Designing an antibody against ribosomal protein bS6

The binder, an antibody Fv, covers a sheet of strands and neighboring loops on small ribosomal subunit protein bS6 from an unclassified Spirochaetota bacterium. All structures and binding outcomes here are predicted by a model, not measured.

Target: MRAYEAVLIFRPEGDLLAGGREFVKTLFSGGGCKVLKEEDMGDRLLAYAVKKSKRGFYVFYELEAEPESIHAMDKALKLRNEILKYLFIRKEE

Starting design: VH: QVQLVQSGAEVKKPGASVKVSCKASGYTFTYSGISWVRQAPGQGLEWMGWIRAKSGKTSYNQKLQGRVTMTTDTSTSTAYMELRSLRSDDTAVYYCARDGQLFRQKFDYWGQGTLVTVSS VL: DIVMTQSPDSLAVSLGERATINCKSSQSVDIPFIGGSGLTWYQQKPGQPPKLLIYWATFRHSGVPDRFSGSGSGTDFTLTISSLQAEDVAVYYCQSYHKGIFTFGQGTKLEIK

This is the structural model for those sequences.
């Protein structure tokens, strides 16, 4: 188990945001990941369009997970239209 | 609930050392770092340095390098800041604050502060 | 070296009016991958530790009233209080992180006019 910080950027439109957030909730719980903190950062105009969206909804997470679980989550997140961008970073020891 | 509780006020003479403690609770201590910030009376905030709780890796303000040592005790979830060769202009309130790697510029929880008075 | 410069050093604003505080860094503090800026604002009331207000230049910390907003990118940043309240009397600090070093601005004292 390692500690991670993550920022996920969702499509901000109502049903797409809700669907994306539900997907991530299921992904993290099903991936053996412990969510220590989830903080809504809010809707933001992007500097340029991402997947044809000019806006994104940012959510911050603190997680405990195995590195292998992070790799699997990366693969799953890449497939979702509701997820514009994401970053996982392992906390320094 | 995250909390940082610091040791009590200290009165020191020039040339002495002071060691301030910062006990963390409500989170996994080894997953974060601790920054130390001081504030002289009527002055602004001055960052002194940070320590990574698990590794003990540090970064110090160059202005204070050679006089400051930061350590942690992971068994007690406590960070320490020692300032040596005290001068009168080291009189300040000393704060500890929690920081994170991705949001390293974000000190979301602060200790109550420790007044250190250096007088002859 | 990174230098953080706030302006003005102090200001007085009438209750219910807009307060604007500026912060300039000597180098860009933009975060390339995520599109945010690594600039943070703190509020400090007398006898209290600082409190986090705004992070990544524009994101309000949990529990911060929505009358507080941050803007800017690169080297130029602004903290705005849209309708000043009596409890907003404080000193405000900007802060950056660069090459392992945190740097605070000198502070801006906000008073009621």
């Amino acid at each position: 188990m390692r500690a991670y910080e993550a920022v996920l950027i969702f499509r901000p439109e109502g049903d797409l945001l809700a669907g994306g957030r539900e997907f991530v909730k299921t992904l993290f719980s099903g991936g053996g990941c412990k969510v220590l903190k989830e903080e809504d950062m809010g809707d933001r105009l992007l500097a340029y369009a991402v997947k044809k969206s000019k806006r994104g909804f940012y959510v911050f997470y603190e997680l405990e997970a195995e590195p292998e679980s992070i790799h699997a989550m990366d693969k799953a997140l890449k497939l979702r239209n509701e997820i514009l961008k994401y970053l996982f970073i392992r906390k320094e020891e | 609930q995250v909390q940082l509780v610091q040791s009590g006020a200290e009165v020191k003479k020039p040339g002495a050392s002071v060691k301030v403690s910062c006990k963390a609770s409500g989170y996994t201590f080894t997953y974060s770092g601790i920054s130390w910030v001081r504030q002289a009376p009527g002055q602004g905030l001055e960052w002194m340095g940070w320590i990574r709780a698990k590794s003990g890796k540090t970064s110090y303000n160059q202005k204070l390098q050679g006089r400051v040592t930061m350590t942690t005790d992971t068994s007690t979830s406590t960070a320490y800041m020692e300032l040596r060769s005290l001068r009168s202009d080291d009189t300040a309130v000393y704060y500890c604050a929690r920081d994170g790697q991705l949001f390293r510029q974000k000190f979301d929880y602060w200790g109550q502060g420790t007044l250190v008075t250096v007088s002859s | 070296d990174i230098v953080m410069t706030q302006s003005p050093d102090s200001l007085a604003v009438s209750l219910g009016e807009r307060a604007t505080i500026n912060c300039k860094s000597s180098q860009s503090v933009d975060i390339p991958f995520i599109g945010g800026s690594g600039l943070t604002w703190y509020q400090q009331k007398p006898g209290q530790p600082p409190k986090l207000l705004i992070y990544w230049a524009t994101f309000r910390h949990s529990g911060v009233p929505d009358r507080f907003s941050g803007s800017g990118s690169g080297t130029d940043f602004t903290l705005t209080i849209s309708s000043l309240q009596a409890e907003d009397v404080a000193v405000y600090y900007c802060q950056s992180y660069h090459k392992g070093i945190f740097t605070f601005g000198q502070g801006t004292k906000l008073e009621i006019k």

Binder residues carry H: (heavy) or L: (light), target residues have no prefix, and numbering is sequential along each chain. Each round edits the reference, the best design so far.

Round 1 tries H:L102Q/L:Y55F. H:Leu102 packs on Glu5 and Ile89, its backbone hydrogen-bonding to Glu5, while L:Tyr55 bonds to Glu39 and rests on Met41. Per the model, binding moves neither up nor down, so the reference stays. Only the packing on Ile89 and Met41 survives, suggesting that both hydrogen bonds are dispensable here.

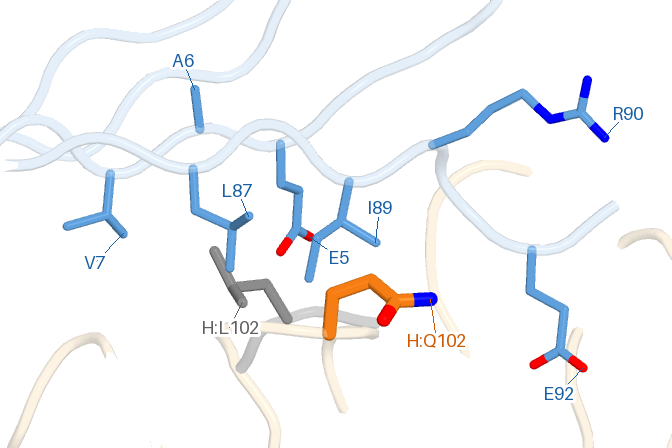
H:L102Q near Glu5 and Ile89, with the old side chain gray, the new one orange and target residues blue. Here and below, any dashes link polar atoms that lie close in one sampled model; the text follows the consensus of the predictions, so the two can differ.

Round 2 tries H:F103V/L:F59V. H:Phe103 covers Val7 and Phe60, with a backbone bond to Glu5; L:Phe59 touches Met41, Arg44 and Tyr58. The variant is a stronger predicted hit and becomes the reference. H:Val103 keeps its contacts and adds Ile89, while L:Val59 retains only Met41. Smaller hydrophobic groups may sit more comfortably against the sheet, though either edit could be responsible.

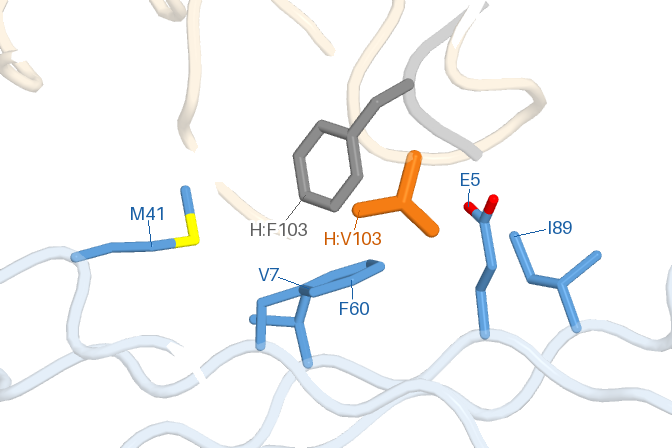
H:F103V among Glu5, Val7, Phe60 and Ile89.

Round 3 tries H:Q101L/H:L102P. H:Gln101 now has no steady contact, and H:Leu102 touches Glu5, Ile89 and Lys91. Affinity will probably increase, and both edits carry forward. H:Leu101 only grazes Glu5 and Lys91, H:Pro102 packs on Glu5 and Ile89, and H:Ser55 regains bonds to Glu93 lost in round 2. Proline restricts the backbone and may hold the loop in a useful shape.

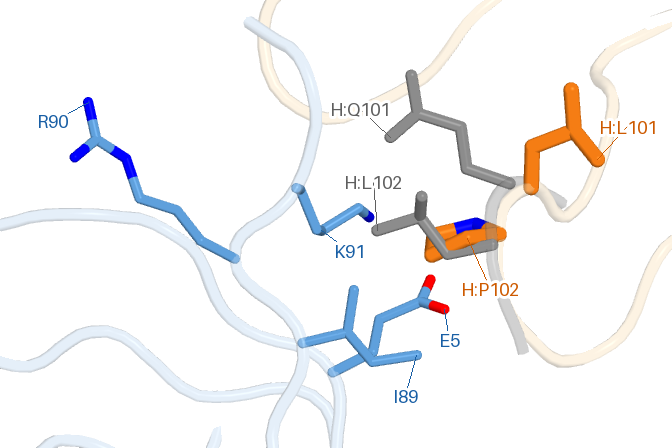
H:Q101L/H:L102P beside Glu5, Ile89 and Lys91.

Round 4 tries L:I34W/L:Y55R. L:Ile34 packs on Val7, Ile9 and Tyr86, with a backbone bond to Tyr58; L:Tyr55 meets Glu39 and Met41. The expected effect on affinity is severely detrimental, and the reference stands. The model cannot place this variant reliably, so any explanation is tentative: tryptophan may crowd the hydrophobic patch, or arginine may poorly replace a ring on Met41.

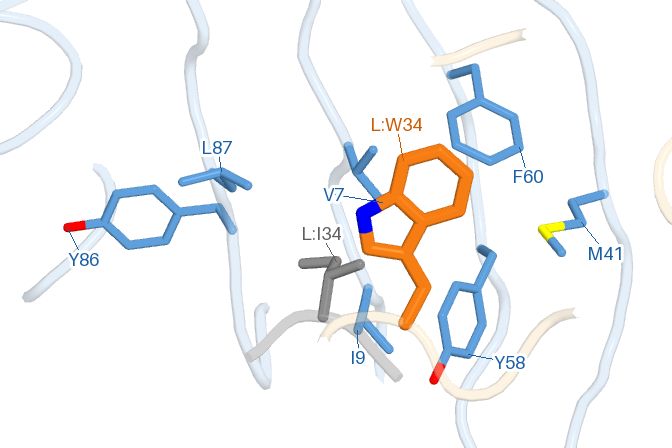
L:I34W with Val7, Ile9, Tyr58 and Tyr86.

Round 5 tries H:Y31G/L:I34F. H:Tyr31 packs on Ala3, Leu36 and Glu64, bonding to Glu64 and, through its backbone, Lys91; L:Ile34 lies on Val7, Ile9 and Tyr86. Modelled binding moves sharply downward, and both edits are dropped. Glycine keeps only the Lys91 bond, and L:Phe34 touches Val7, Tyr58 and Leu87. The missing tyrosine ring could be costly, as could extra bulk at L:34.

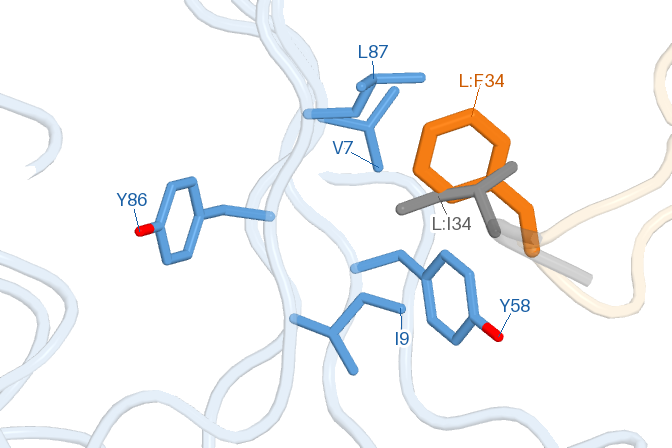
L:I34F near Val7, Ile9, Tyr58 and Leu87.

Round 6 tries H:R52K/H:R104G. H:Arg52 packs on Glu92; H:Arg104 lies against Phe60 and the like-charged Lys37 and forms a salt bridge with Glu39. This is a much weaker predicted hit and is discarded. Lysine still touches Glu92, but glycine offers only a backbone bond to Glu5. Losing the long, charged side chain at H:104 seems the likelier cause.

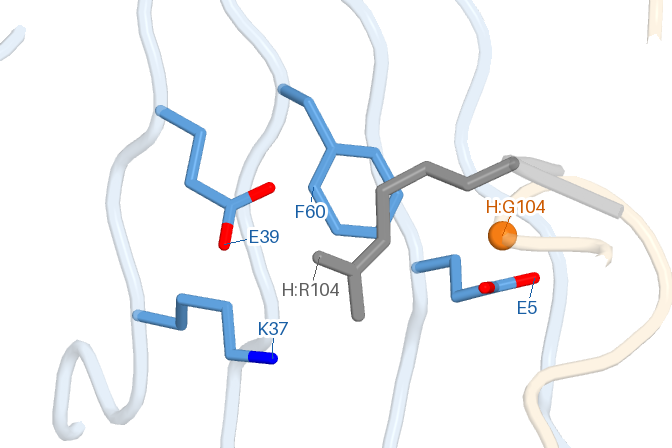
H:R104G beside Glu5, Lys37, Glu39 and Phe60.

Round 7 tries H:R52Y/H:S55T. H:Arg52 touches Glu92, and H:Ser55 bonds to the backbone of Glu93. Affinity will probably decrease, so the reference holds. Tyrosine packs on Lys91 and Glu92, while threonine merely brushes Glu92 and Glu93. The target's acidic tail loses hydrogen bonds and a nearby positive charge, either of which may matter.

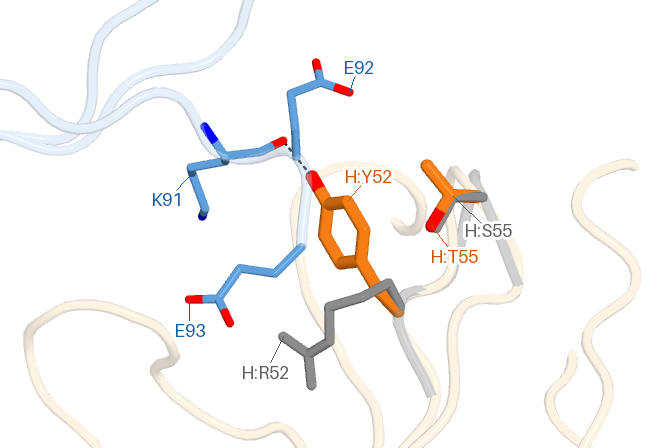
H:R52Y/H:S55T along Lys91, Glu92 and Glu93.

Round 8 tries H:S55Q/L:G35S. H:Ser55 holds the Glu93 backbone, and L:Gly35 scarcely reaches Tyr58. The expected effect on affinity is beneficial, making this the reference. H:Gln55 keeps the backbone pairing and adds packing and a side-chain bond to Glu93, which H:Gly56 now also engages. L:Ser35 bonds to Arg44 and the Ala47 backbone and packs on Leu46. These polar groups plausibly secure opposite edges of the site.

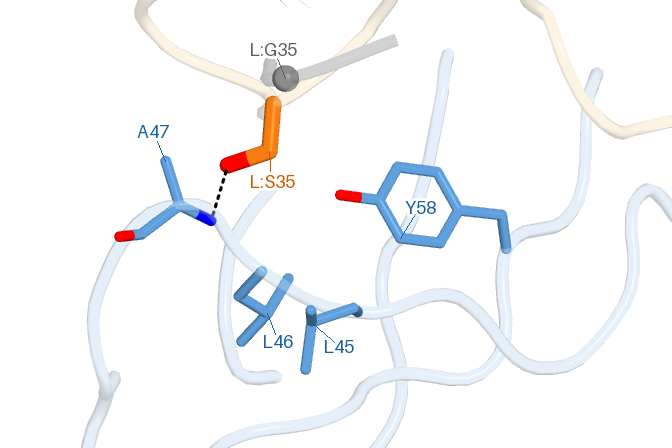
L:G35S next to Leu46, Ala47 and Tyr58.

Round 9 tries H:V103E/L:F33D. H:Val103 packs on Glu5, Val7 and Phe60; L:Phe33 packs on Lys85 and bonds to it through the backbone. Per the model, binding moves far downward, and neither edit is kept. No dependable pose emerges. A carboxylate at H:103 would face both hydrophobic groups and repulsion from Glu5, though the aspartate may also contribute.

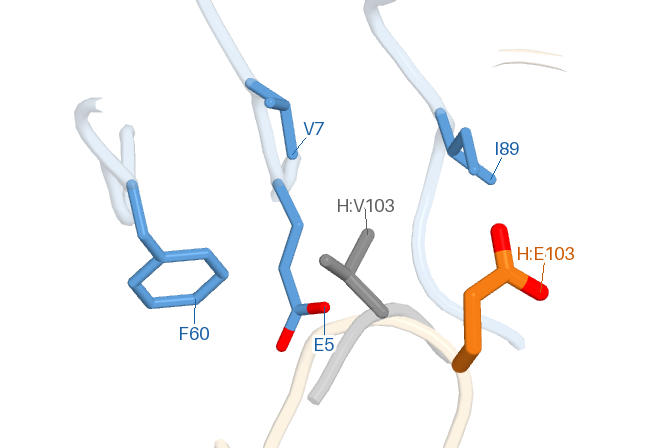
H:V103E laid onto the earlier design's pose, near Glu5, Val7 and Phe60.

Round 10 tries H:K54R/H:P102Q. H:Lys54 forms a salt bridge with Glu93, and H:Pro102 packs on Glu5 and Ile89. The variant is a far weaker predicted hit and is set aside. Arginine touches Glu93 without the bridge, while glutamine bonds to Glu5, Arg90 and Glu92. Those added bonds do not explain the decline. Glutamine was tolerated in place of leucine in round 1, so the cost may be proline's rigidity or the lost bridge.

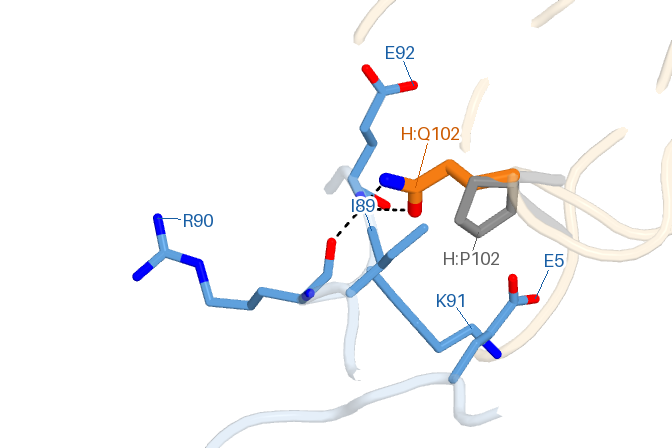
H:P102Q among Glu5, Ile89, Arg90 and Glu92.

Round 11 tries H:Q55L/H:V103F. H:Gln55 bonds to Glu93, and H:Val103 sits on Glu5, Val7 and Phe60. Affinity will probably decrease, leaving the reference unchanged. Leucine keeps the backbone pairing but loses the side-chain bond. Phenylalanine spreads onto Ala6, Leu87 and Ile89, so wider contact need not help, consistent with round 2.

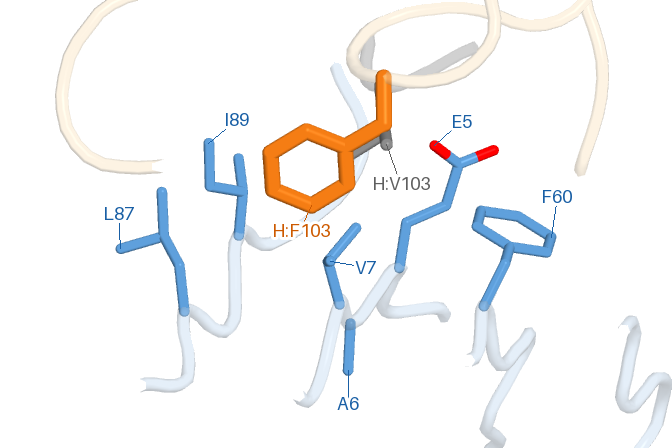
H:V103F with Val7, Phe60, Leu87 and Ile89.

Round 12 tries H:Y31D/H:V103T. H:Tyr31 covers Ala3, Leu36 and Glu64, and H:Val103 covers Glu5, Val7 and Phe60. The expected effect on affinity is strongly detrimental, and the pair is rejected. Aspartate loses the ring's contacts and sits near the like-charged Glu62. Threonine gains a bond to Glu5 but trades Val7 and Phe60 for Ile89. Both sites appear to prefer some nonpolar surface.

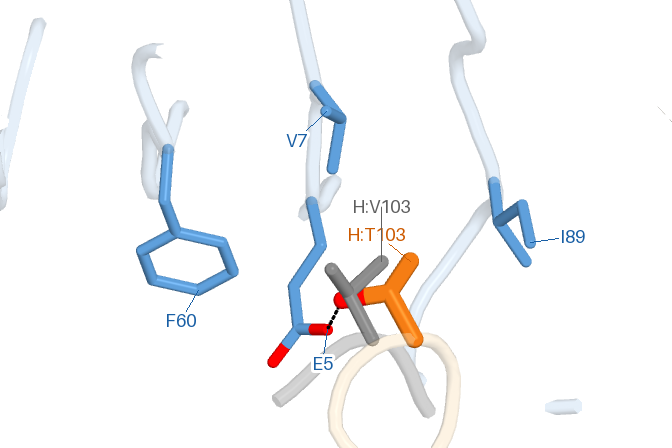
H:V103T beside Glu5, Val7, Phe60 and Ile89.

Round 13 tries H:V103L/L:S35G. H:Val103 touches Glu5, Val7 and Phe60, while L:Ser35 engages Arg44, Leu46 and Ala47. Modelled binding moves downward, so the reference remains. Leucine leaves Val7 and picks up Ala6 and Ile89, and glycine only skims Arg44 and Tyr58. Either a poorer fit or the loss of serine's bonds could account for this.

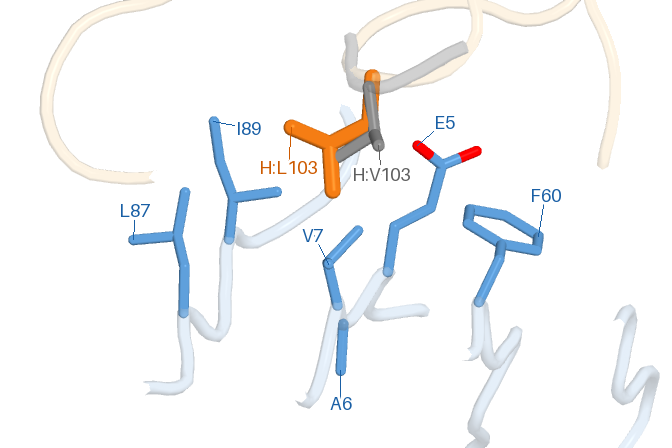
H:V103L near Ala6, Val7, Phe60 and Ile89.

Round 14 tries H:S32T/L:Y55W. H:Ser32 hardly touches Lys91, and L:Tyr55 meets Glu39 and Met41. This is a much weaker predicted hit and goes no further. Threonine remains peripheral, and tryptophan keeps only Met41. Since round 1 tolerated losing the Glu39 bond, bulk is a likelier problem: L:Ser35 and L:Trp56 both lose backbone bonds to Arg44.

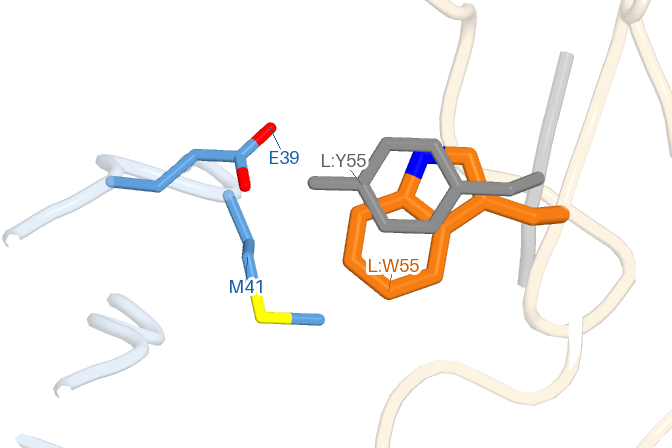
L:Y55W beside Glu39 and Met41.

Round 15 tries H:Y31G/H:K54Y. H:Tyr31 lies on Ala3, Leu36 and Glu64, and H:Lys54 pairs with Glu93. Affinity will probably decrease steeply, and the reference is retained. Glycine again keeps just the Lys91 bond. H:Tyr54 touches Glu92 and Glu93 without a salt bridge, and H:Arg52 loses both. The binder seems to loosen at two places.

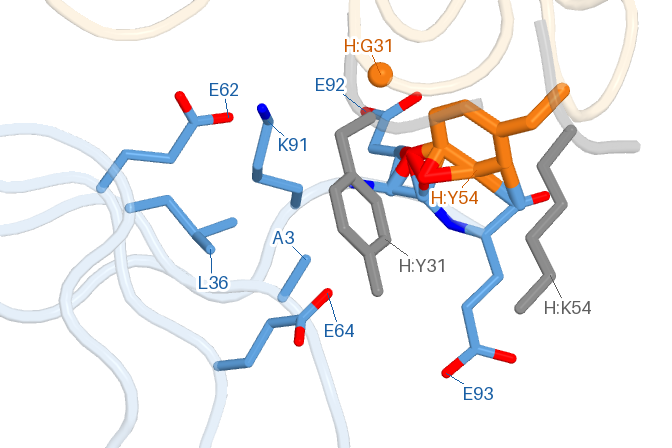
H:Y31G/H:K54Y with Ala3, Leu36, Glu64, Glu92 and Glu93.

The best design is the round 8 reference, carrying H:S55Q/H:Q101L/H:L102P/H:F103V/L:G35S/L:F59V. It has a confidently modelled interface and is predicted to bind far better than the start.

Final design: VH: QVQLVQSGAEVKKPGASVKVSCKASGYTFTYSGISWVRQAPGQGLEWMGWIRAKQGKTSYNQKLQGRVTMTTDTSTSTAYMELRSLRSDDTAVYYCARDGLPVRQKFDYWGQGTLVTVSS VL: DIVMTQSPDSLAVSLGERATINCKSSQSVDIPFISGSGLTWYQQKPGQPPKLLIYWATVRHSGVPDRFSGSGSGTDFTLTISSLQAEDVAVYYCQSYHKGIFTFGQGTKLEIK

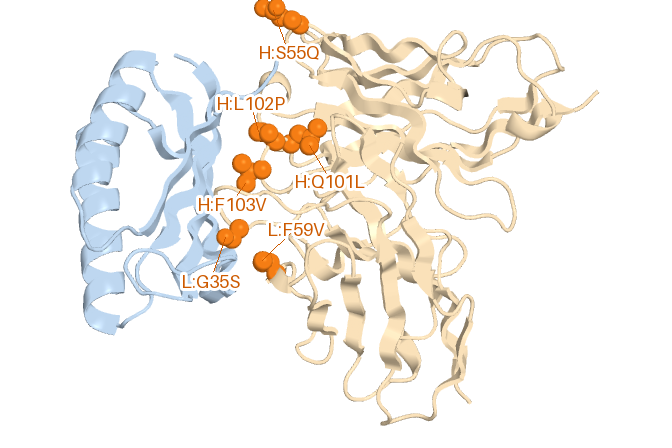
The final complex, with the target pale blue, the binder pale orange and side chains that differ from the start as orange spheres.

Because edits came in pairs, preferences at single positions remain inferences. At the center, the predictions favor compact hydrophobic residues: valine at H:103 over Val7 and Phe60, proline at H:102 against Ile89, and isoleucine at L:34 on Val7 and Ile9. They favor tyrosine at H:31 across Ala3, Leu36 and Glu64, and tyrosine or phenylalanine at L:55 on Met41, alongside L:Trp56, which was never varied.

Around that core, they favor H:Arg104 toward Glu39, H:Arg52, H:Lys54 and H:Gln55 along the acidic tail, and L:Ser35 at the Arg44 to Ala47 stretch. They weigh against extra bulk at H:103, L:34 or L:55, polar or acidic groups at H:103, and stripping away the side chains of H:Tyr31 or H:Arg104.